Substitutions in an antibody Fv against the KIF1B PH domain

The target is the PH domain of rat kinesin-like protein KIF1B.

Target sequence: VVSKKGYLHFKEPLSSNWAKHFVVVRRPYVFIYNSDKDPVERGIINLSTAQVEYSEDQQAMLKTPNTFAVCTKHRGVLLQALNDKDMNDWLYAFNPLLA

Starting Fv, with each chain numbered sequentially: VH: EVQLVESGGGLVQPGGSLRLSCAASGFNFNLDTMNWVRQAPGKGLEWVGEIRSKTNSGTTHYAESVKGRFTISRDDSKNSLYLQMNSLKTEDTAVYYCARKQKFFILEPGGGYRFGPWGQGTTVTVSS VL: DIVMTQTPLSLSVTPGQPASISCKSSQSLVDISGRTYLNWVLQKPGQSPQRLIYEVSNRDSGVPDRFSGSGSGTDFTLKISRVEAEDVGVYYCMQTLSYPTFGQGTKLEIK

Here is the predicted structure of the unmutated complex.
């Protein structure tokens, strides 16, 4: 069952750039595609081993609105939503325990 | 130990049909994308198609050369992958392999896609 | 489709000497995590293909350290530091960023 799908921007590693990807949340997995017309998964996040992180301090430090992180003890990725409502919807889709 | 065993190959006339099977063991079959790859006599490897895991919609995708004629299916309860080949042409003559595309998680160590292992293959000959 | 181009298509090597195979992709093989999906596969005579190298430079389990991969973006190289008789076969580069596609193959022979 798809909890949410749509585009998110991903912070590129070792770069100041962001890349847009189509994201589908089918809990406990998040599937990532280059576009909504791309039939091939390009990456997967396992939400059962990951934490979703968001704070006002993190946004202030990055100077980018609507940004949250998804992390394991090994790696993390920064994601940016389109606006406040979109971000709240994504945070809930990734972890329903988030307000 | 991961094992993939193809079967169902044989001789068939142009326009005919044939169904290949791939029996899988030693991994969680229902989490991985499964693939068919073929190799014509004396030629290189050619991807035929894939079927996604059930957890990723279970959809299929095909090379243009077989689209509309070949159908991939899977039975997760039997750890089996199938290739239904219809309207066969002489250019479909090849050894057909099944192969696993291992799922990776981008936030975990060692997470690049690995393609394989490969089965031993089953030979399809399309000849009048 | 992502086109994979190998050179040379045939290579004859004296045992103990190095060998080098080049592979070029029609587009970048780097994904959202910064990983590069370039693989090398060996098909020994009469056998099914076997994995050698994934993510450009990582040897699969059981692959001798005389095999090494390198490259970035669209240009990749497989090197064998000292070719042995057991290394004969056809080497394919393969991308798995999208639908898998293969180079034409490089046949390695011992002279």
């Amino acid at each position: 069952v798809v909890s949410k799908k749509g585009y998110l921007h991903f912070k590129e590693p070792l770069s100041s750039n962001w890349a847009k990807h189509f994201v589908v949340v089918r809990r406990p997995y998040v599937f990532i595609y280059n576009s909504d017309k791309d039939p091939v998964e390009r990456g997967i996040i396992n939400l059962s081993t990951a934490q979703v992180e968001y704070s006002e301090d993190q946004q202030a430090m990055l100077k980018t609105p609507n940004t949250f992180a998804v992390c394991t003890k090994h790696r993390g990725v920064l994601l940016q939503a389109l606006n406040d409502k979109d971000m709240n919807d994504w945070l809930y889709a990734f972890n329903p325990l988030l307000a | 130990e991961v094992q993939l065993v193809e079967s169902g190959g044989g001789l068939v006339q142009p326009g005919g049909s044939l169904r290949l099977s791939c029996a899988a063991s030693g991994f969680n079959f229902n989490l991985d994308t499964m693939n068919w790859v073929r190799q014509a006599p004396g030629k290189g490897l050619e991807w035929v198609g894939e079927i996604r895991s059930k957890t990723n919609s279970g959809t299929t995708h095909y090379a243009e050369s077989v689209k509309g004629r070949f159908t991939i299916s899977r039975d997760d309860s039997k750890n089996s992958l199938y290739l239904q080949m219809n309207s066969l042409k002489t250019e479909d003559t090849a050894v057909y392999y099944c192969a696993r595309k291992q799922k990776f998680f981008i936030l975990e160590p060692g997470g690049g896609y690995r393609f394989g292992p490969w089965g031993q293959g089953t030979t399809v000959t399309v000849s009048s | 489709d992502i086109v994979m181009t190998q050179t040379p298509l045939s290579l004859s090597v004296t045992p103990g000497q190095p060998a080098s195979i080049s592979c070029k992709s029609s587009q970048s093989l780097v994904d959202i995590s910064g990983r590069t999906y370039l693989n090398w596969v060996l098909q020994k005579p009469g056998q099914s293909p076997q994995r050698l190298i994934y993510e450009v430079s990582n040897r699969d389990s059981g692959v001798p350290d005389r095999f090494s991969g390198s490259g970035s973006g669209t240009d990749f190289t497989l090197k064998i530091s000292r070719v042995e008789a057991e290394d004969v076969g056809v080497y394919y580069c393969m991308q798995t960023l999208s639908y898998p596609t293969f180079g034409q193959g490089t046949k390695l022979e011992i002279k």

All structures and binding effects described here are computed predictions, not measurements.

Q: What do heavy-chain L107V and light-chain G34V do to the starting design?

A: They are predicted to impair binding. Heavy-chain L107, in CDR-H3, nestles among target I45, V70, T72 and V77, while light-chain G34 only grazes target P13. Valine may be too short for that largely nonpolar patch, but the mutant cannot be placed reliably and either substitution could be responsible.

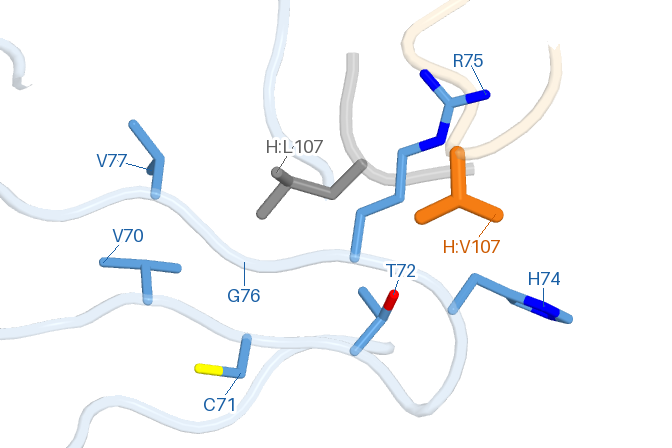
Heavy-chain L107V overlaid on the earlier pose near target V70, T72 and V77, with the old side chain gray, the new one orange and target residues blue. These views use one predicted model apiece and draw its polar contacts as dashes; the text goes by what most predictions agree on, which may be fewer bonds.

Q: How does heavy-chain R52L fare with light-chain L97M?

A: This mutant is a poorer predicted binder. Heavy-chain R52, in CDR-H2, hydrogen-bonds to target Y33 and the backbone of P39, which a leucine side chain cannot do. Light-chain L97 bonds to target R42 through its backbone. The new contacts are uncertain.

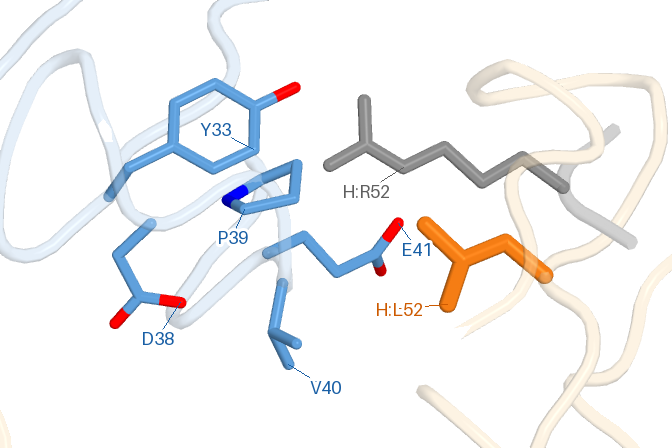
Heavy-chain R52L beside target Y33, P39 and E41.

Q: What happens with light-chain Y99E alone?

A: The modelled interface deteriorates. This CDR-L3 tyrosine rests against target P39 and V40. No dependable pose emerges for the mutant, but a charged glutamate probably suits those nonpolar side chains less well than a ring does.

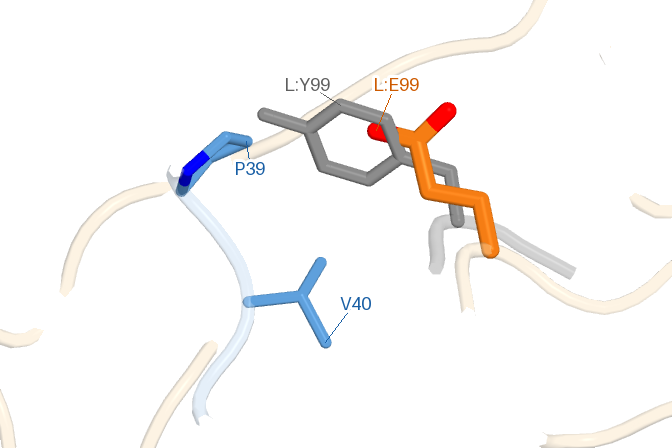
Light-chain Y99E beside target P39 and V40.

Q: And heavy-chain R52I alone?

A: It is expected to give a weaker binder, so the start remains the best design so far. Although the mutant's placement is unclear, isoleucine cannot supply arginine's hydrogen bonds to target Y33 and P39, a likely cost shared with leucine.

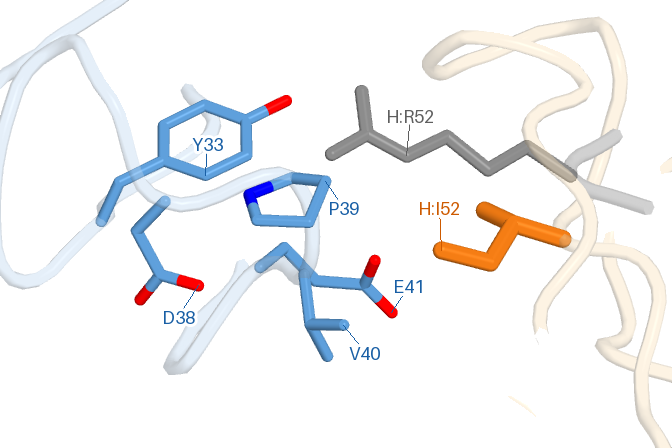
Heavy-chain R52I beside target Y33, P39 and E41.

Q: What is the effect of light-chain L97D, in CDR-L3?

A: It is predicted to improve binding and is carried forward. Aspartate keeps leucine's backbone hydrogen bond to target R42 and adds a salt bridge to the same arginine. That charge pairing is the likely reason, though some heavy-chain contacts also rearrange.

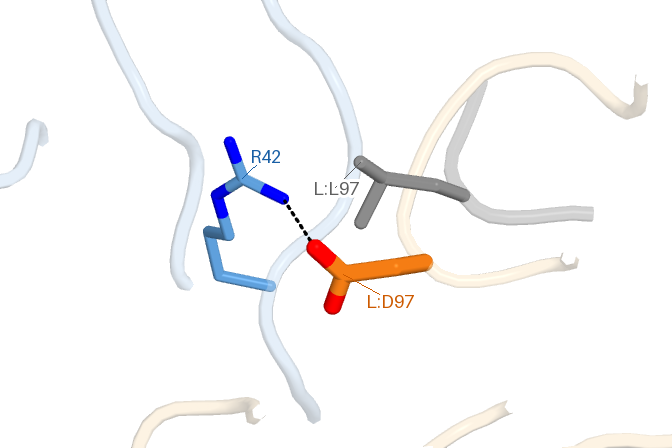
Light-chain L97D beside target R42.

Q: What comes of adding heavy-chain S57D and F104K?

A: The modelled interface improves, and both substitutions join the best design so far. In CDR-H3, F104 has no lasting target contact, whereas K104 forms a backbone-to-backbone hydrogen bond with target I44. Position 57 stays peripheral, but its CDR-H2 neighbours engage: T55 meets target Y29, and N56 bonds to target R26. Neither substitution can be credited separately.

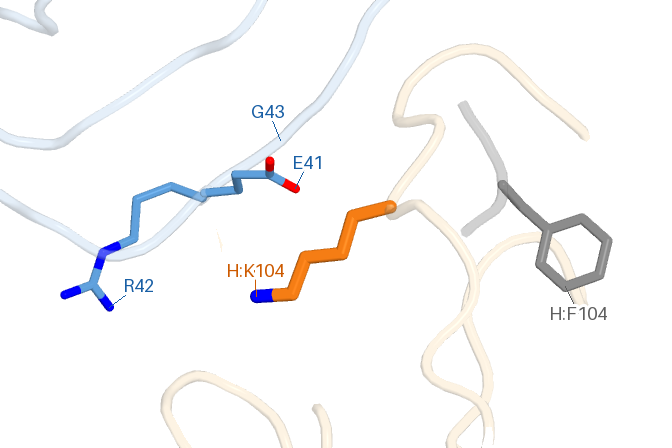
Heavy-chain F104K near target E41, R42 and G43, with the old binder overlaid on the new pose.

Q: How do heavy-chain T55F and K104Q compare with that design?

A: The mutant is a far poorer predicted binder. Heavy-chain T55 lies against target Y29, and the K104 backbone bonds to target I44. Phenylalanine might crowd the space that threonine fits, but there is no trustworthy pose to check this.

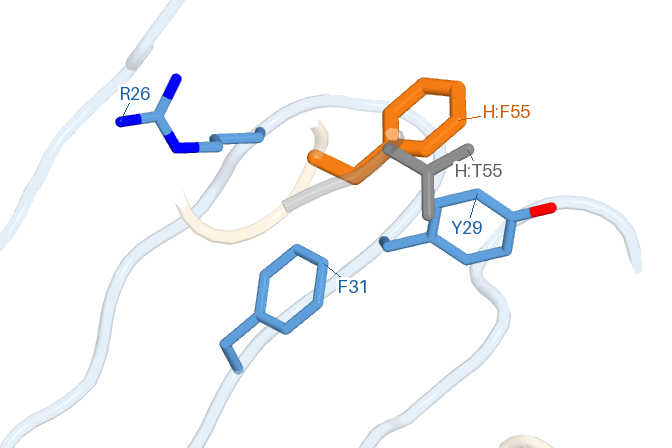
Heavy-chain T55F beside target R26, Y29 and F31.

Q: What about heavy-chain K104W with light-chain I32P?

A: These are predicted to impair binding severely. Light-chain I32, in CDR-L1, touches H21 and I32 of the target. Proline could distort that loop, and tryptophan could disturb the heavy-chain backbone bond to target I44. Both ideas are conjecture, since the mutant's position is unresolved.

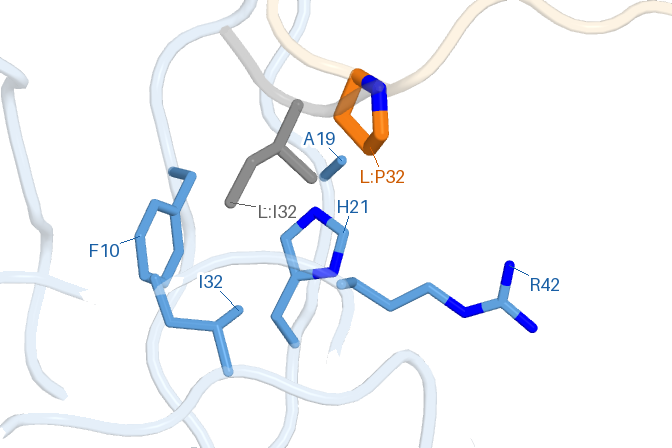
Light-chain I32P overlaid on the earlier pose near target F10, H21 and I32.

Q: What follows from heavy-chain I106W and light-chain S33M?

A: The mutant is expected to be a weaker binder. Heavy-chain I106 sits against target G43 and I45 and pairs with the I44 backbone. Tryptophan keeps that pairing and trades target G43 for F10 and I32, but heavy-chain K104 loses its own backbone bond, perhaps because the larger ring nudges the loop. Light-chain M33 finds no stable partner where serine skims target P13 and R75.

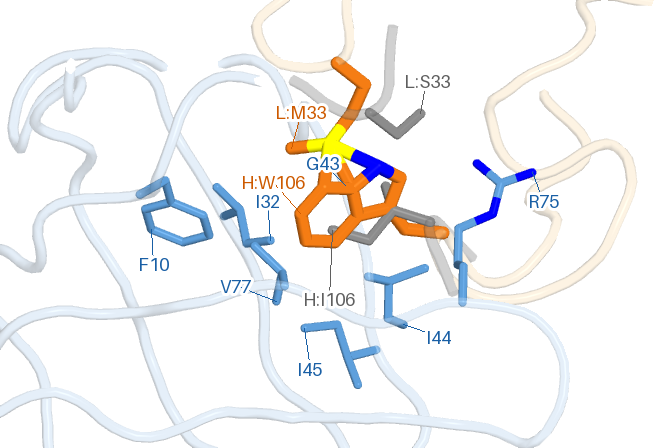
Heavy-chain I106W and light-chain S33M with target F10, I32, I44, I45 and R75.

Q: How does the design respond to light-chain S98M and Y99S?

A: The modelled interface deteriorates sharply. Light-chain S98 only brushes target V40 and R42, while Y99 covers target P39 and V40. Losing the ring is a plausible cause, as with Y99E, but the new geometry is uncertain and methionine may contribute.

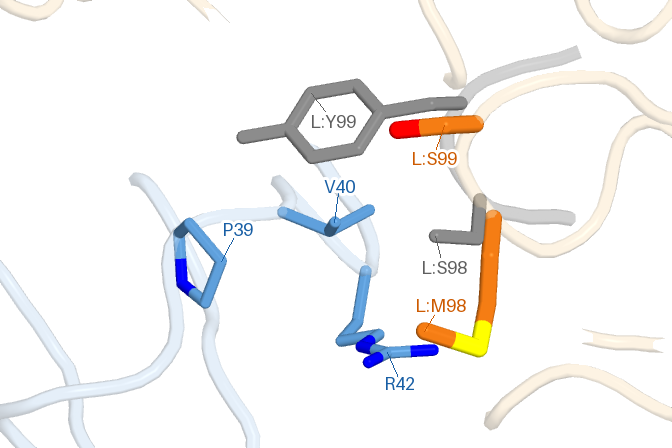
Light-chain S98M and Y99S beside target P39, V40 and R42.

Q: What do heavy-chain L107P and light-chain R35I do together?

A: They make a much poorer predicted binder. Proline retains leucine's backbone bond to target T72 but loses target I45, R75 and V77, and the whole pose shifts. Light-chain R35I removes a positive charge close to target R75, yet any relief from repulsion appears to be outweighed.

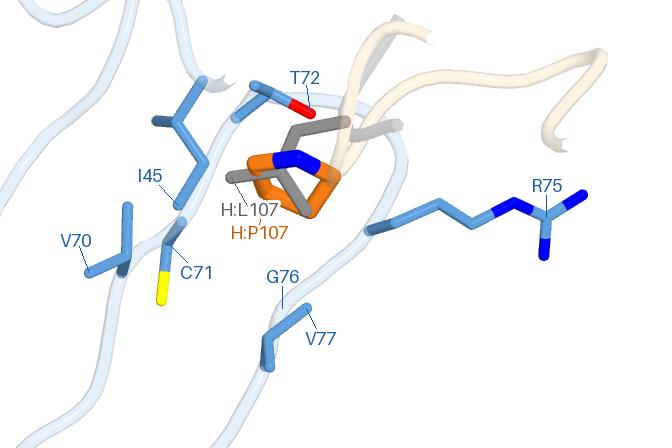
Heavy-chain L107P among target I45, V70, T72 and V77.

Q: What is the result of heavy-chain K103Y and F105D?

A: The pair is predicted to improve binding greatly, and both are carried forward. In CDR-H3, K103 touches only target I44. Tyrosine keeps that contact, lies against target E41 and hydrogen-bonds to its side chain and backbone. D105 gives up phenylalanine's packing against target Y29, I44 and N46 for contact with I45 and a hydrogen bond to the N46 backbone.

Heavy-chain T33 also gains a bond to target E41. These polar contacts seem to outweigh the losses, which include the heavy-chain R52 salt bridge to target E41 and the K104 backbone bond, although each substitution's share is unknown.

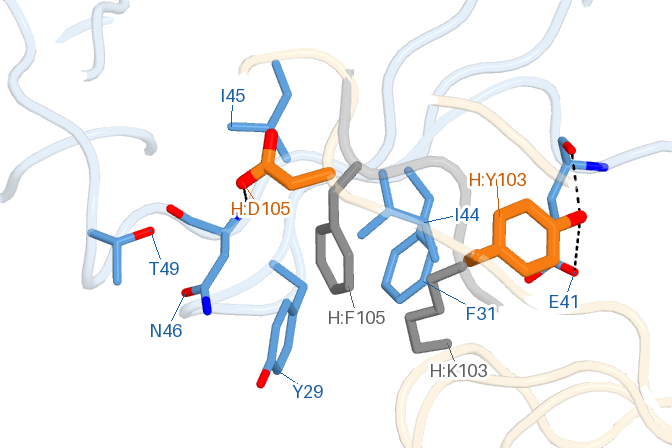
Heavy-chain K103Y and F105D with target Y29, E41, I44, I45 and N46.

Q: Where do light-chain D31Y and Y37W leave the design?

A: It is expected to be a weaker binder than the best design so far. Both CDR-L1 positions are marginal: Y31 loses aspartate's faint contact with target N34 and R42, and W37, like tyrosine, just reaches R42. Light-chain I32 slips off target H21 and heavy-chain Y113 off target R42, so the added bulk may act indirectly.

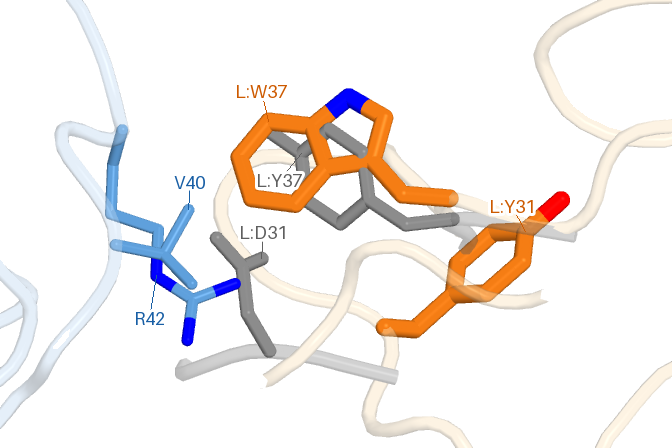
Light-chain D31Y and Y37W near target V40 and R42, with the old binder overlaid on the new pose.

Q: How about heavy-chain E108D with light-chain S98D?

A: The modelled interface deteriorates greatly. Heavy-chain E108 skims target T72, H74 and R75, and aspartate skims only R75. Light-chain position 98, previously peripheral, gains a salt bridge to target R42. These local changes do not explain the result, though heavy-chain T33 and Y103 lose hydrogen bonding to target E41 and its backbone, respectively, which may matter.

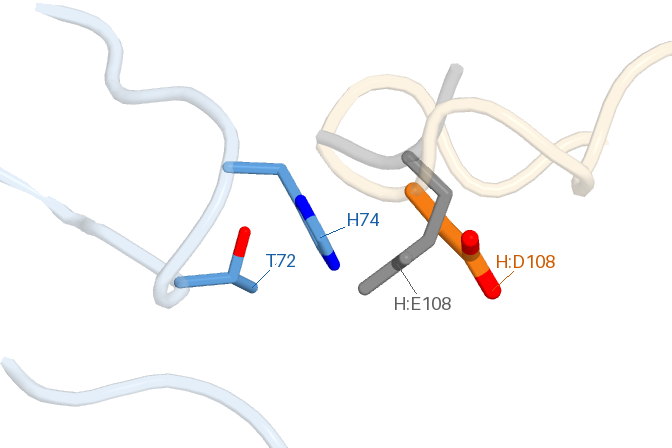
Heavy-chain E108D beside target T72 and H74.

Q: What do heavy-chain N56W and light-chain I32Y bring?

A: The mutant is a far poorer predicted binder. The heavy-chain N56 side chain hydrogen-bonds to target R26, Y33 and E41. Tryptophan keeps the backbone bond to R26 but otherwise only leans against target F31, Y33 and E41. Light-chain Y32 touches target H21 and N34 just as isoleucine does, so the lost polar network is the likelier cause.

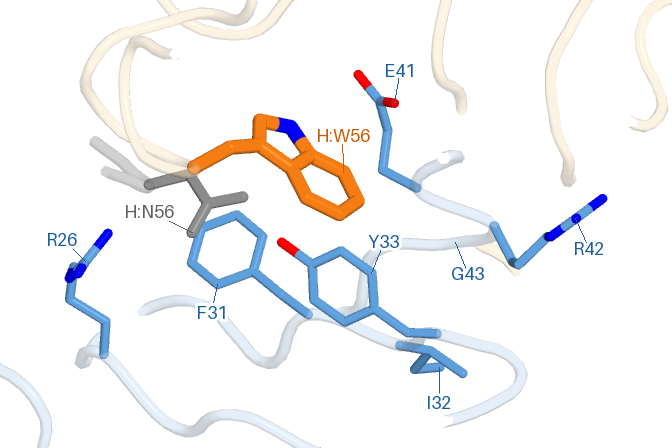
Heavy-chain N56W among target R26, F31, Y33 and E41.

Q: What happens when heavy-chain L107V accompanies light-chain Y99W?

A: The combination is predicted to impair binding substantially. Valine still reaches target T72, G76 and V77 but loses I45, V70, C71 and R75. Light-chain W99 keeps tyrosine's contact with target P39 and adds V40. This points toward the shortened heavy-chain side chain without isolating it.

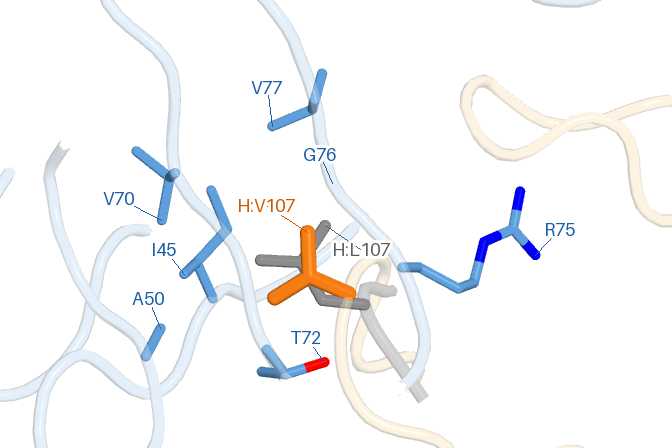
Heavy-chain L107V among target I45, V70, T72 and V77.

Q: How do heavy-chain L107G and light-chain D97Y fare?

A: This mutant is expected to be a much weaker binder. Glycine preserves the backbone bond to target T72 but none of leucine's packing. Light-chain Y97 keeps its backbone bond to target R42 and lies against it, but the salt bridge is gone. Either loss could account for the outcome.

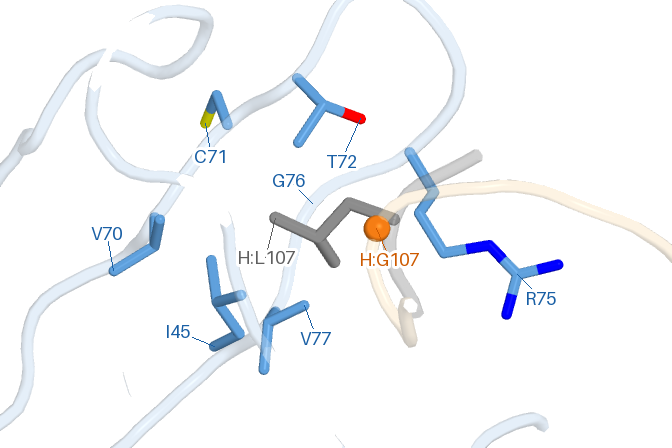
Heavy-chain L107G among target I45, V70, T72 and V77.

The best design overall carries heavy-chain S57D, K103Y, F104K and F105D with light-chain L97D. It is a far better predicted binder than the start, and its interface is modelled with confidence.

Final sequence: VH: EVQLVESGGGLVQPGGSLRLSCAASGFNFNLDTMNWVRQAPGKGLEWVGEIRSKTNDGTTHYAESVKGRFTISRDDSKNSLYLQMNSLKTEDTAVYYCARKQYKDILEPGGGYRFGPWGQGTTVTVSS VL: DIVMTQTPLSLSVTPGQPASISCKSSQSLVDISGRTYLNWVLQKPGQSPQRLIYEVSNRDSGVPDRFSGSGSGTDFTLKISRVEAEDVGVYYCMQTDSYPTFGQGTKLEIK

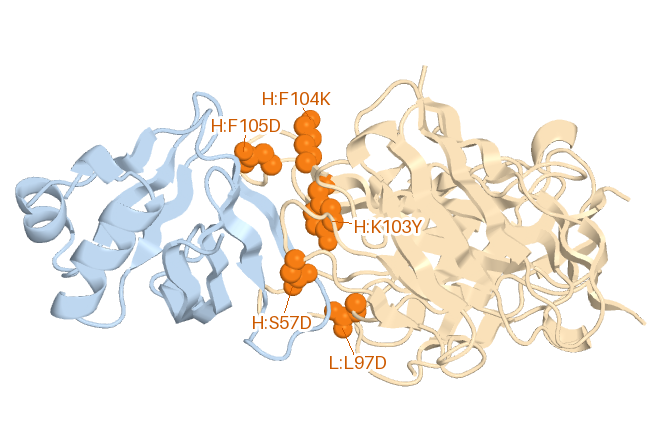
The final complex, with the target pale blue, the binder pale orange and side chains that differ from the start as orange spheres.

The predictions favor a heavy-chain CDR-H3 that follows the target strand from G43 to N46, with I106 pairing to the target I44 backbone and leucine at 107 filling the patch around target I45, V70 and V77. Heavy-chain Y103 and D105 are favored as a pair, bonding to target E41 and the N46 backbone. Around target R26, Y33, P39 and E41, the preference is for hydrogen-bonding side chains, heavy-chain R52 and N56. The light chain does best with aspartate at 97 facing target R42 and tyrosine at 99 against target P39.

The clearest things to avoid, judging from single substitutions, are an aliphatic residue at heavy-chain 52 and an acid at light-chain 99. Paired substitutions also suggest avoiding smaller residues or proline at heavy-chain 107, and large aromatics at heavy-chain 55, 56 and 106 or in light-chain CDR-L1.